Mutating a minibinder against an S-protein homolog

The target was an S-protein homolog from Caryophyllales.

Target sequence: MMTTHQLKKYLTPLILLITIILSFSINETDAIRAHVRITNMLGQGTNAQIRCLSEHGGPDVPTQDVPFMGLYEFGFTPSIWGLTNYNCEFVFNGASHWFQIYNEHRERNVCSSLCWWIIKVDGPCLIQKIDYVGVNNEDVDCKPWNN

Starting binder sequence: MSSNFYYVVLNADGEVLGASGRLPVADPDDGPPEITKAERREYLEFLLENLGDDDAEDVRAALRAL

Predicted starting complex, target first:
């Protein structure tokens, strides 16, 4: 049995969190509707320096050092003209690699809300299932680096 | 003009290493957002589900340390 003080303590922060989440979901036509998440799984002690460049006029994502098992995430509103693309540079082990982490024609239909990439030495792997059980296909789709 | 954009960078422990000026935060009086243990467990569990055996042991070790 919860007192009024205990109820207020737990419900107020939870209500605020739910309101923030619903605000992102409800305003999908005018708000952030696509998210790219990149997790560094290169190996213990291996940092990746990551930067992502907008192909068509949107903001670039700054260069950041991302430690092992860290994440680099950005969110945006895709263009209705299908022109939103991001090319990212990954620098680790003394080498530079490029990959188009987001191509609106391909990723919009595969990962409509969250595109979650895991970075491995041979290339990034897309996690295709985020929210639920019941997917029959493999949940990871690995690609080679583009350069 | 860039109101519909954010970025955030976290380390393995959920500490913020970099961010845009606009983040989804629960309470502005708490300062920069922190990742809760429950959110961290959820992140690590999703990673574990999507990794091969060679990559998974580091994630399992992190889960045991929570």
């Amino acid at each position: 049995m919860m007192t009024t003080h205990q109820l207020k303590k737990y419900l107020t922060p939870l209500i605020l969190l739910i309101t923030i989440i619903l605000s992102f979901s409800i305003n999908e036509t005018d708000a952030i509707r696509a998210h790219v998440r990149i997790t560094n799984m290169l190996g213990q002690g291996t940092n990746a320096q990551i930067r992502c460049l907008s192909e068509h006029g949107g903001p670039d994502v700054p260069t950041q050092d991302v430690p092992f098992m860290g994440l680099y995430e950005f969110g945006f509103t895709p263009s209705i003209w299908g022109l939103t693309n991001y090319n990212c540079e990954f620098v680790f082990n003394g080498a530079s690699h490029w990959f188009q982490i987001y191509n609106e024609h391909r990723e919009r239909n595969v990962c409509s809300s969250l595109c979650w990439w895991i970075i491995k030495v041979d290339g990034p792997c897309l996690i295709q299932k985020i929210d639920y059980v019941g997917v029959n296909n493999e949940d990871v789709d690995c690609k080679p680096w583009n350069n | 003009m860039s109101s519909n954009f954010y970025y955030v960078v976290l380390n393995a422990d959920g500490e913020v290493l970099g961010a845009s000026g606009r983040l989804p935060v629960a309470d502005p009086d708490d300062g920069p957002p922190e990742i809760t243990k429950a959110e961290r467990r959820e992140y690590l569990e999703f990673l574990l589900e999507n990794l091969g055996d060679d990559d998974a042991e580091d994630v399992r070790a992190a889960l045991r340390a929570l």

All the structures and changes in binding we will look at were computed, not measured.

The first candidate carried N50W, in the binder's first helix. Taken alone, it was predicted to bind about as tightly as the incumbent, our best design so far. Asparagine had rested against target I127, and tryptophan also reached K129, V135 and D139. The wider contact brought no evident benefit, so the starting design stayed.

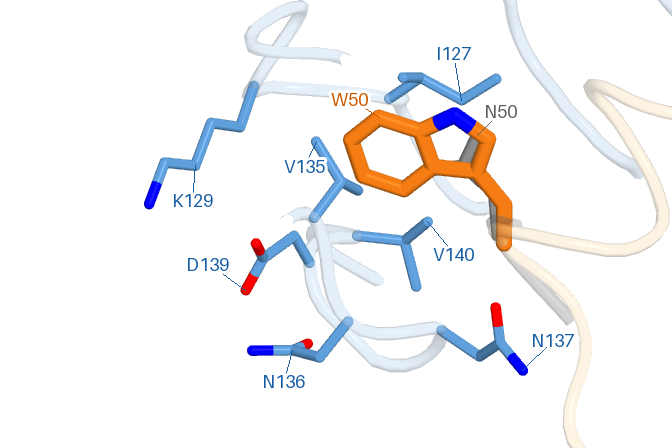
N50W near target I127, K129, V135 and D139, with the old side chain gray, the new one orange and target residues blue. Here and below, any dashes link polar atoms that lie close in one sampled model; the text counts only contacts that most of the models share.

Following Y7L, G18S and I35M, predicted binding was enhanced. On the binder's first strand, L7 kept tyrosine's contacts with target V61 and P62 and exchanged F74 for Q64 and Y72. On the second strand, S18 offered a hydroxyl that glycine lacked, hydrogen-bonding to target Q64. Loop residue M35 just grazed target L71. The pose shifted, and we cannot divide the credit, but all three mutations entered the incumbent.

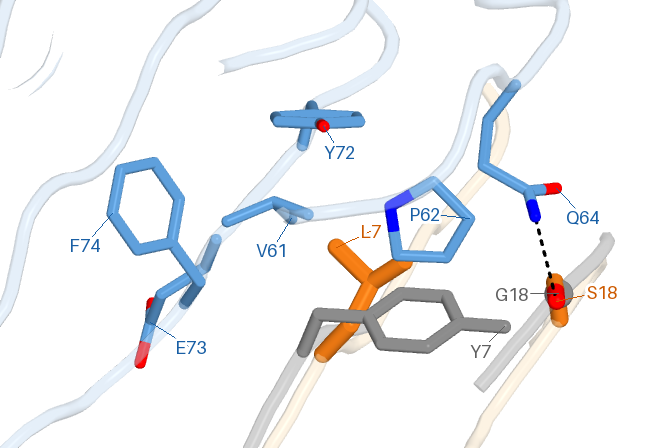
Y7L and G18S near target V61, P62, Q64 and Y72.

Next came Y43W, F46I and L47A, all in the first helix, and modelled affinity sank far below the incumbent's. Binder Y43, F46 and L47 had all leaned on target W116, with Y43 also hydrogen-bonding to T39. Reshaping that hydrophobic face may have spoiled the fit, but no reliable pose emerged to show how.

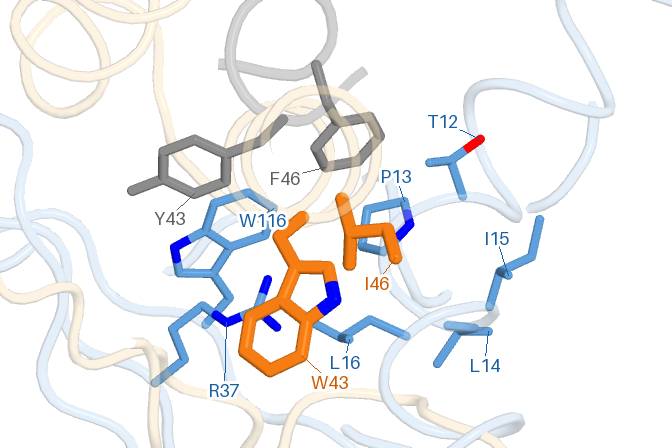
Y43W and F46I laid onto the earlier pose, near target R37 and W116.

Benchmarked against the incumbent, the candidate with A12L, L17V and Y43I ranked far lower for predicted binding. Binder A12, in a loop, had touched target M69, and L17, on the second strand, P67. Isoleucine at 43 lacked tyrosine's ring and hydroxyl. The complex could not be modelled with confidence, so the cause stayed open.

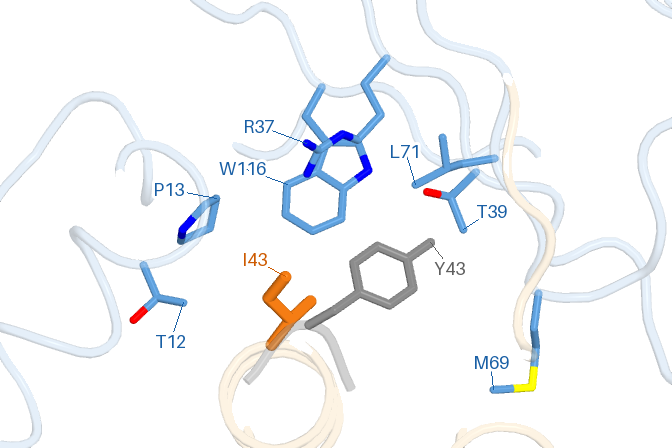
Y43I laid onto the earlier pose, near target T39, L71 and W116.

On its own, Y6M was expected to bind far less tightly than the incumbent. On the binder's first strand, Y6 had lain against target H35, E73, F74 and G75, hydrogen-bonding to H35 and E73 while its backbone paired with G75. Methionine gave no dependable pose, which suggests that a flexible chain could not replace a rigid ring with a polar tip.

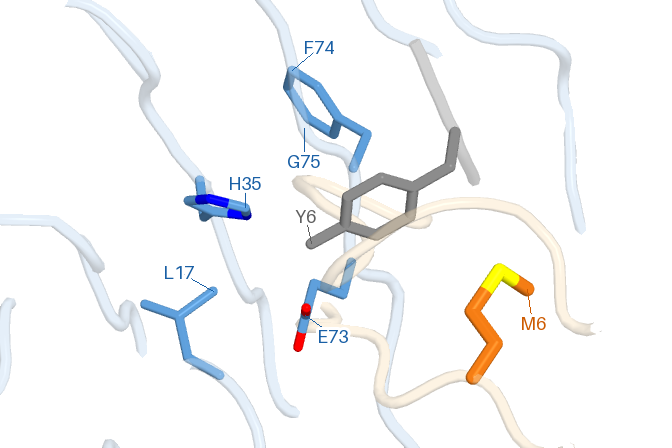
Y6M laid onto the earlier pose, near target H35, E73, F74 and G75.

After E42V, L47A and D55E, computed binding improved and the pose shifted. In the first helix, E42 had lacked a steady partner, whereas valine met target W116, I127 and V135, plausibly suiting that nonpolar patch. Position 47 moved from target T39 and W116 to M41 and M69. In the second helix, position 55 traded a salt bridge with target K120 for contact with Q44, while binder E39 gained a salt bridge to target R37. The mutations were carried forward together, their separate shares unknown.

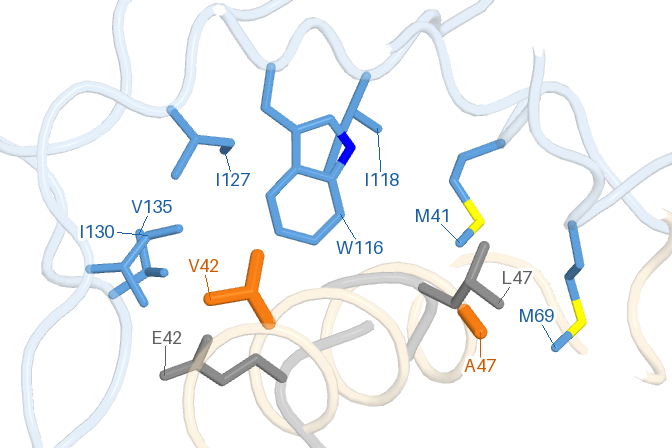
E42V and L47A near target M41, M69, W116, I127 and V135, with the old binder laid onto the new pose.

With N4V, A38L and V42L, predicted affinity stayed about level with the incumbent's. Loop residue 4 gave up hydrogen bonds to target R33 and T77 and settled against P59, V61 and Y86. In the first helix, L38 left target I130, and L42 retained only I127. Gains and losses may have cancelled in the shifted pose, and the incumbent stayed.

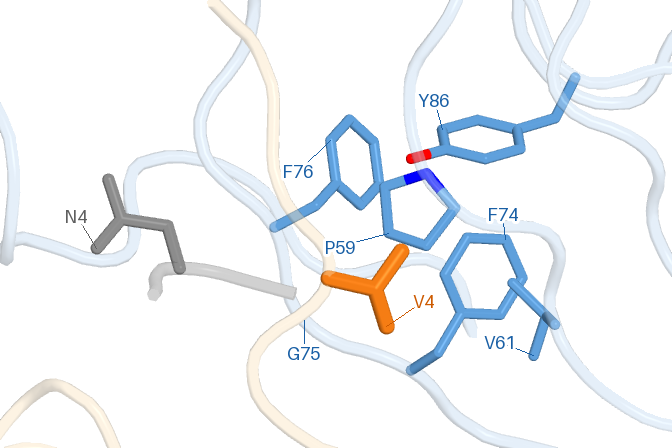
N4V near target P59, V61 and Y86, with the old binder laid onto the new pose.

Set against the incumbent, Y6L ranked far lower for predicted binding. The tyrosine's side-chain contacts vanished, and the backbone at position 6 paired with target E73 instead of G75, which now paired with binder N4. The strand seemed to have slipped, so the tyrosine may have been helping to hold it in register.

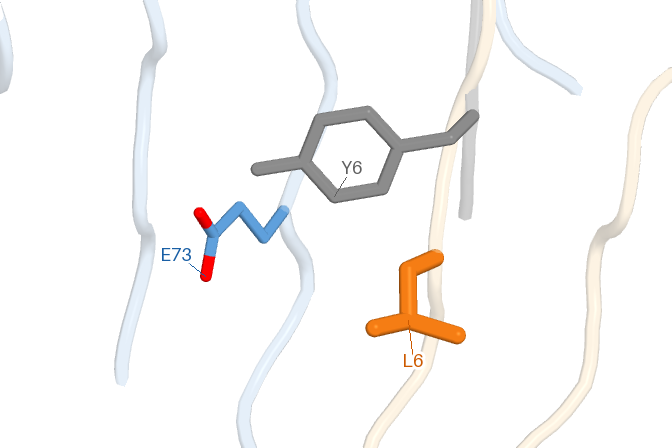
Y6L near target E73, with the old binder laid onto the new pose.

Taken together, F5V, R22H and F46G were predicted to bind far less tightly than the incumbent. In the binder's loops, V5 kept target P59 but lost V61, and H22 lost arginine's salt bridge to target D30. Helical F46 had lain among target M41, I118, I127 and V140, whereas glycine only brushed M41. Emptying that hydrophobic site was a plausible cost, though not an isolated one.

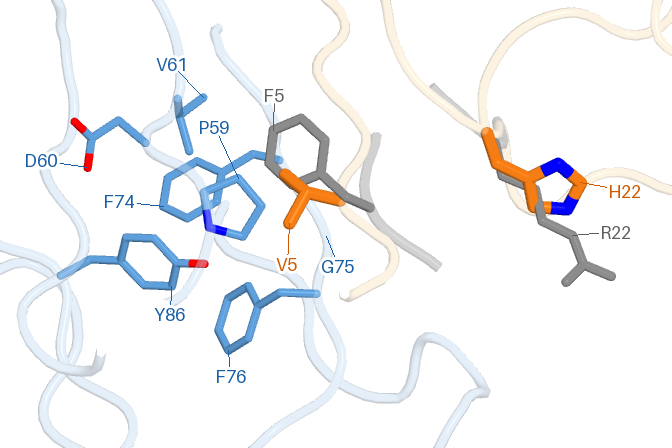
F5V and R22H, with target P59, V61 and F74 drawn.

Following M35I, V42R and E55D, modelled binding was reduced. In a shifted pose, I35 met target W116, and D55 moved from Q44 to G43. Arginine at 42 left target W116, I127 and V135 and hydrogen-bonded to the backbone of D131. Perhaps that bond was poor compensation for the lost nonpolar contact.

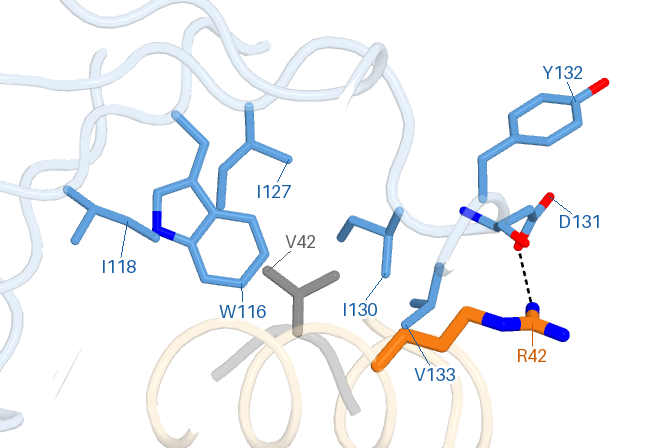
V42R near target W116, I127, D131 and V133.

The affinity of the V9N candidate was computed to be about level with the incumbent's. On the first strand, valine had touched target Q64 and Y72. Asparagine lost Y72 but hydrogen-bonded to Q64 and the backbone of D65, apparently an even trade at a partly polar site. We kept the valine.

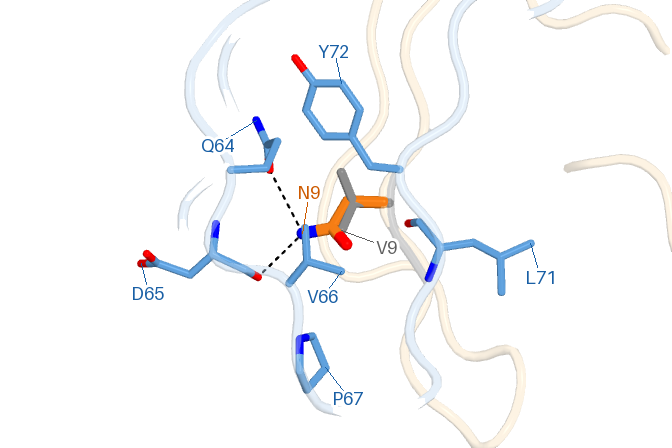
V9N near target Q64, D65 and Y72.

Compared with the incumbent, L23I, R41L and F46L ranked far lower for predicted binding. Binder L23, in a loop, and R41, in the first helix, had only skimmed the target, while F46 had been well embedded. Losing its ring may have mattered, but without a trustworthy pose we could not clear the other mutations.

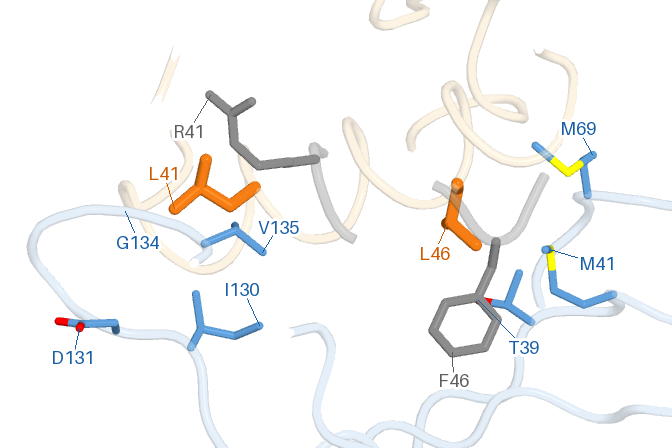
F46L and R41L near target M41, M69, G134 and V135.

As a set, Y6K, L10V and R22D were expected to bind less tightly than the incumbent. Lysine lost tyrosine's hydrogen bonds and hardly reached target E73, despite their opposite charges. On the same strand, V10 still touched target L71 but lost the backbone pairing with it. D22 had no steady partner, where arginine had bridged to target D30. Any of these losses could have contributed.

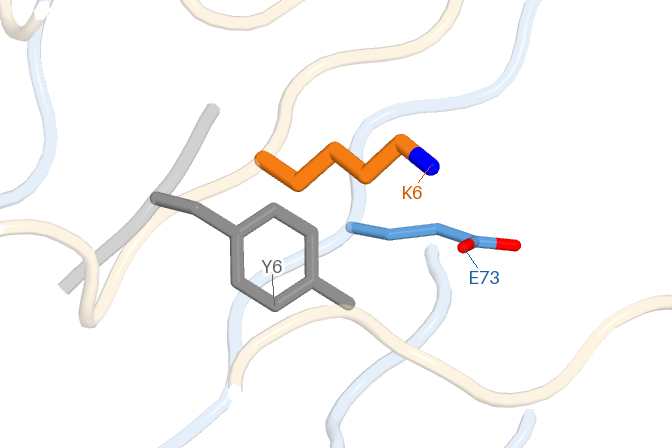
Y6K near target E73, with the old binder laid onto the new pose.

After N4D, G14L and Y43F, predicted binding fell. In the loops, D4 retained hydrogen bonds to target R33 and T77, and L14 only grazed L71. F43 kept tyrosine's contacts with target T39, M41, M69 and W116 and added L71, but could not hydrogen-bond to the M69 backbone. That suggested a role for the hydroxyl without isolating it.

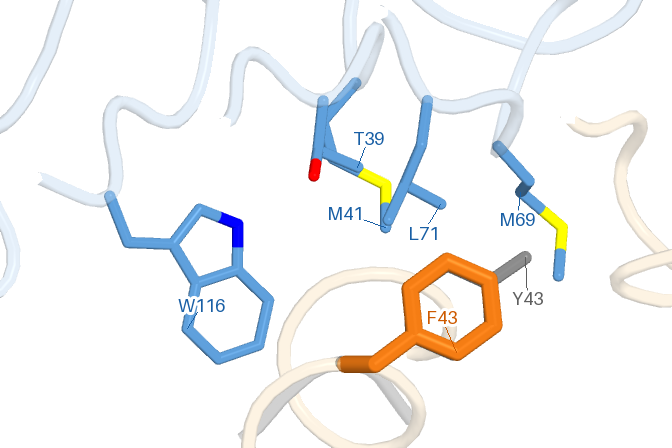
Y43F near target T39, M41, M69, L71 and W116.

With V9M, R41L and Y43F, computed affinity dropped far below the incumbent's. Position 9 grew longer beside target Q64 and Y72, position 41 lost its charge, and position 43 again lost its hydroxyl. No convincing pose was found, so contacts could not explain the size of the drop.

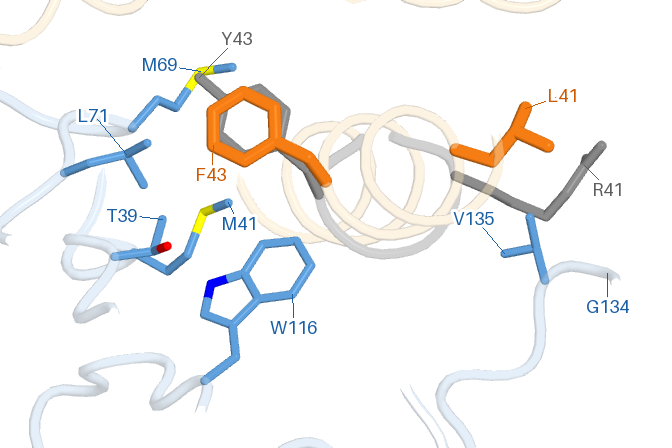
Y43F and R41L near target M69, W116, G134 and V135.

Benchmarked against the incumbent, L10R ranked higher for predicted binding. Arginine preserved the backbone pairing with target L71 but gave up leucine's side-chain contact there. Elsewhere, binder N4 and Y6 gained target I32, and binder P33 gained H35, while N4 lost R33 and T77. Arginine showed no salt bridge, so its own contacts did not explain the gain. This became the incumbent.

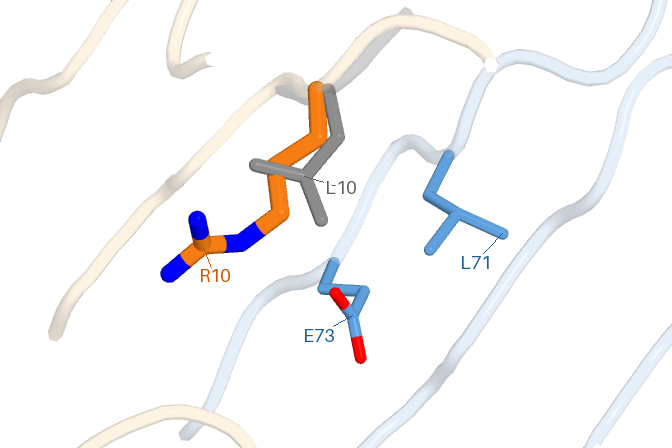
L10R near target L71 and E73.

In combination, Y6L, A19I and S20A were predicted to bind less tightly than the incumbent. On the second strand, position 19 remained without a steady partner and position 20 still just brushed target P62. L6 lost the hydrogen bonds to target H35 and G75, making it the likeliest cause, given how Y6L had fared alone.

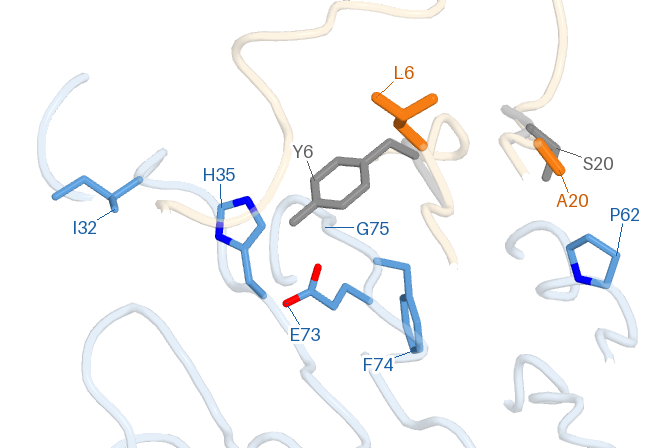
Y6L and S20A near target H35, P62, E73 and G75.

Following Y6L, F46M and E55D, modelled binding was greatly reduced. L6 made only glancing contact with target E73 and F74. M46 kept target M41, I118 and I127 and gained W116 but lost K120 and V140, while D55 hydrogen-bonded to Q44. Losing Y6 could have sufficed, so we learned little about the other two.

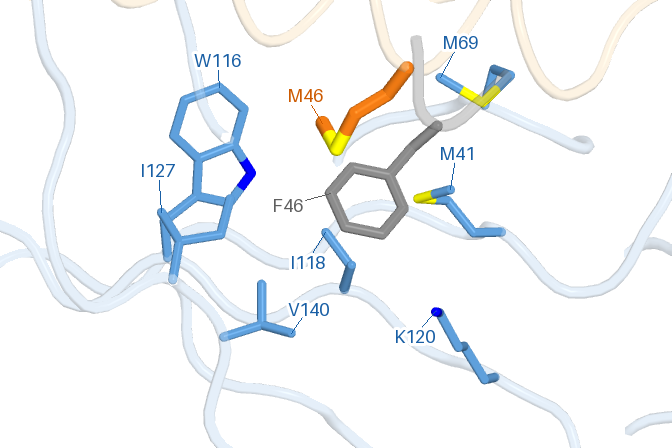
F46M near target M41, W116, I118, I127 and V140.

The best design overall was therefore the L10R candidate, which also carried Y7L, G18S, I35M, E42V, L47A and D55E. Its predicted binding ranked far above the starting design's, with a confidently modelled interface.

Final binder sequence: MSSNFYLVVRNADGEVLSASGRLPVADPDDGPPEMTKAERRVYLEFALENLGDDEAEDVRAALRAL

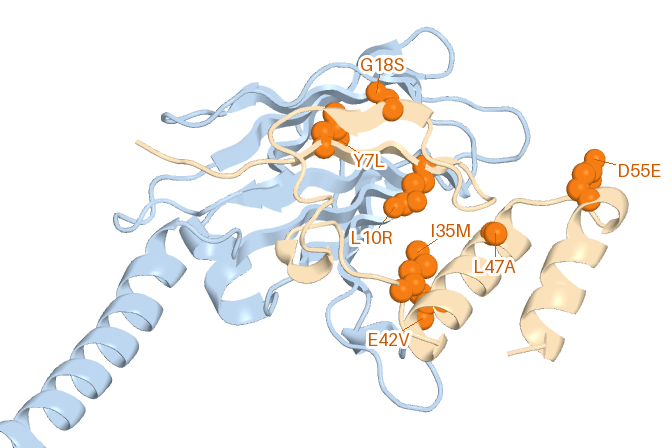
The final complex, with the target pale blue, the binder pale orange and side chains that differ from the start as orange spheres.

So what did this target want? The predictions favored a binder strand paired through its backbone at positions 6, 8 and 10 with target G75, E73 and L71. The clearest side-chain preference was tyrosine at 6, its ring against the target and its hydroxyl beside H35. Along that strand, they favored arginine at 10 and accepted valine or asparagine at 9. Leucine at 7, methionine at 35 and serine at 18, bonding to target Q64, were favored as a group.

On the first helix, the predictions favored a compact nonpolar residue at 42 against target W116 and V135, tyrosine at 43 bonding to the M69 backbone, and phenylalanine at 46 among M41, I118, I127 and V140, with room for alanine at 47. That evidence came from combined mutations and was less certain. At the edges, binder E39 and E49 formed salt bridges with target R37 and K120.

Above all, the predictions argued against replacing Y6. More tentatively, they disfavored changing Y43 or F46, putting arginine at 42 or putting leucine at 41, and they gave no reward for simply adding bulk at 50.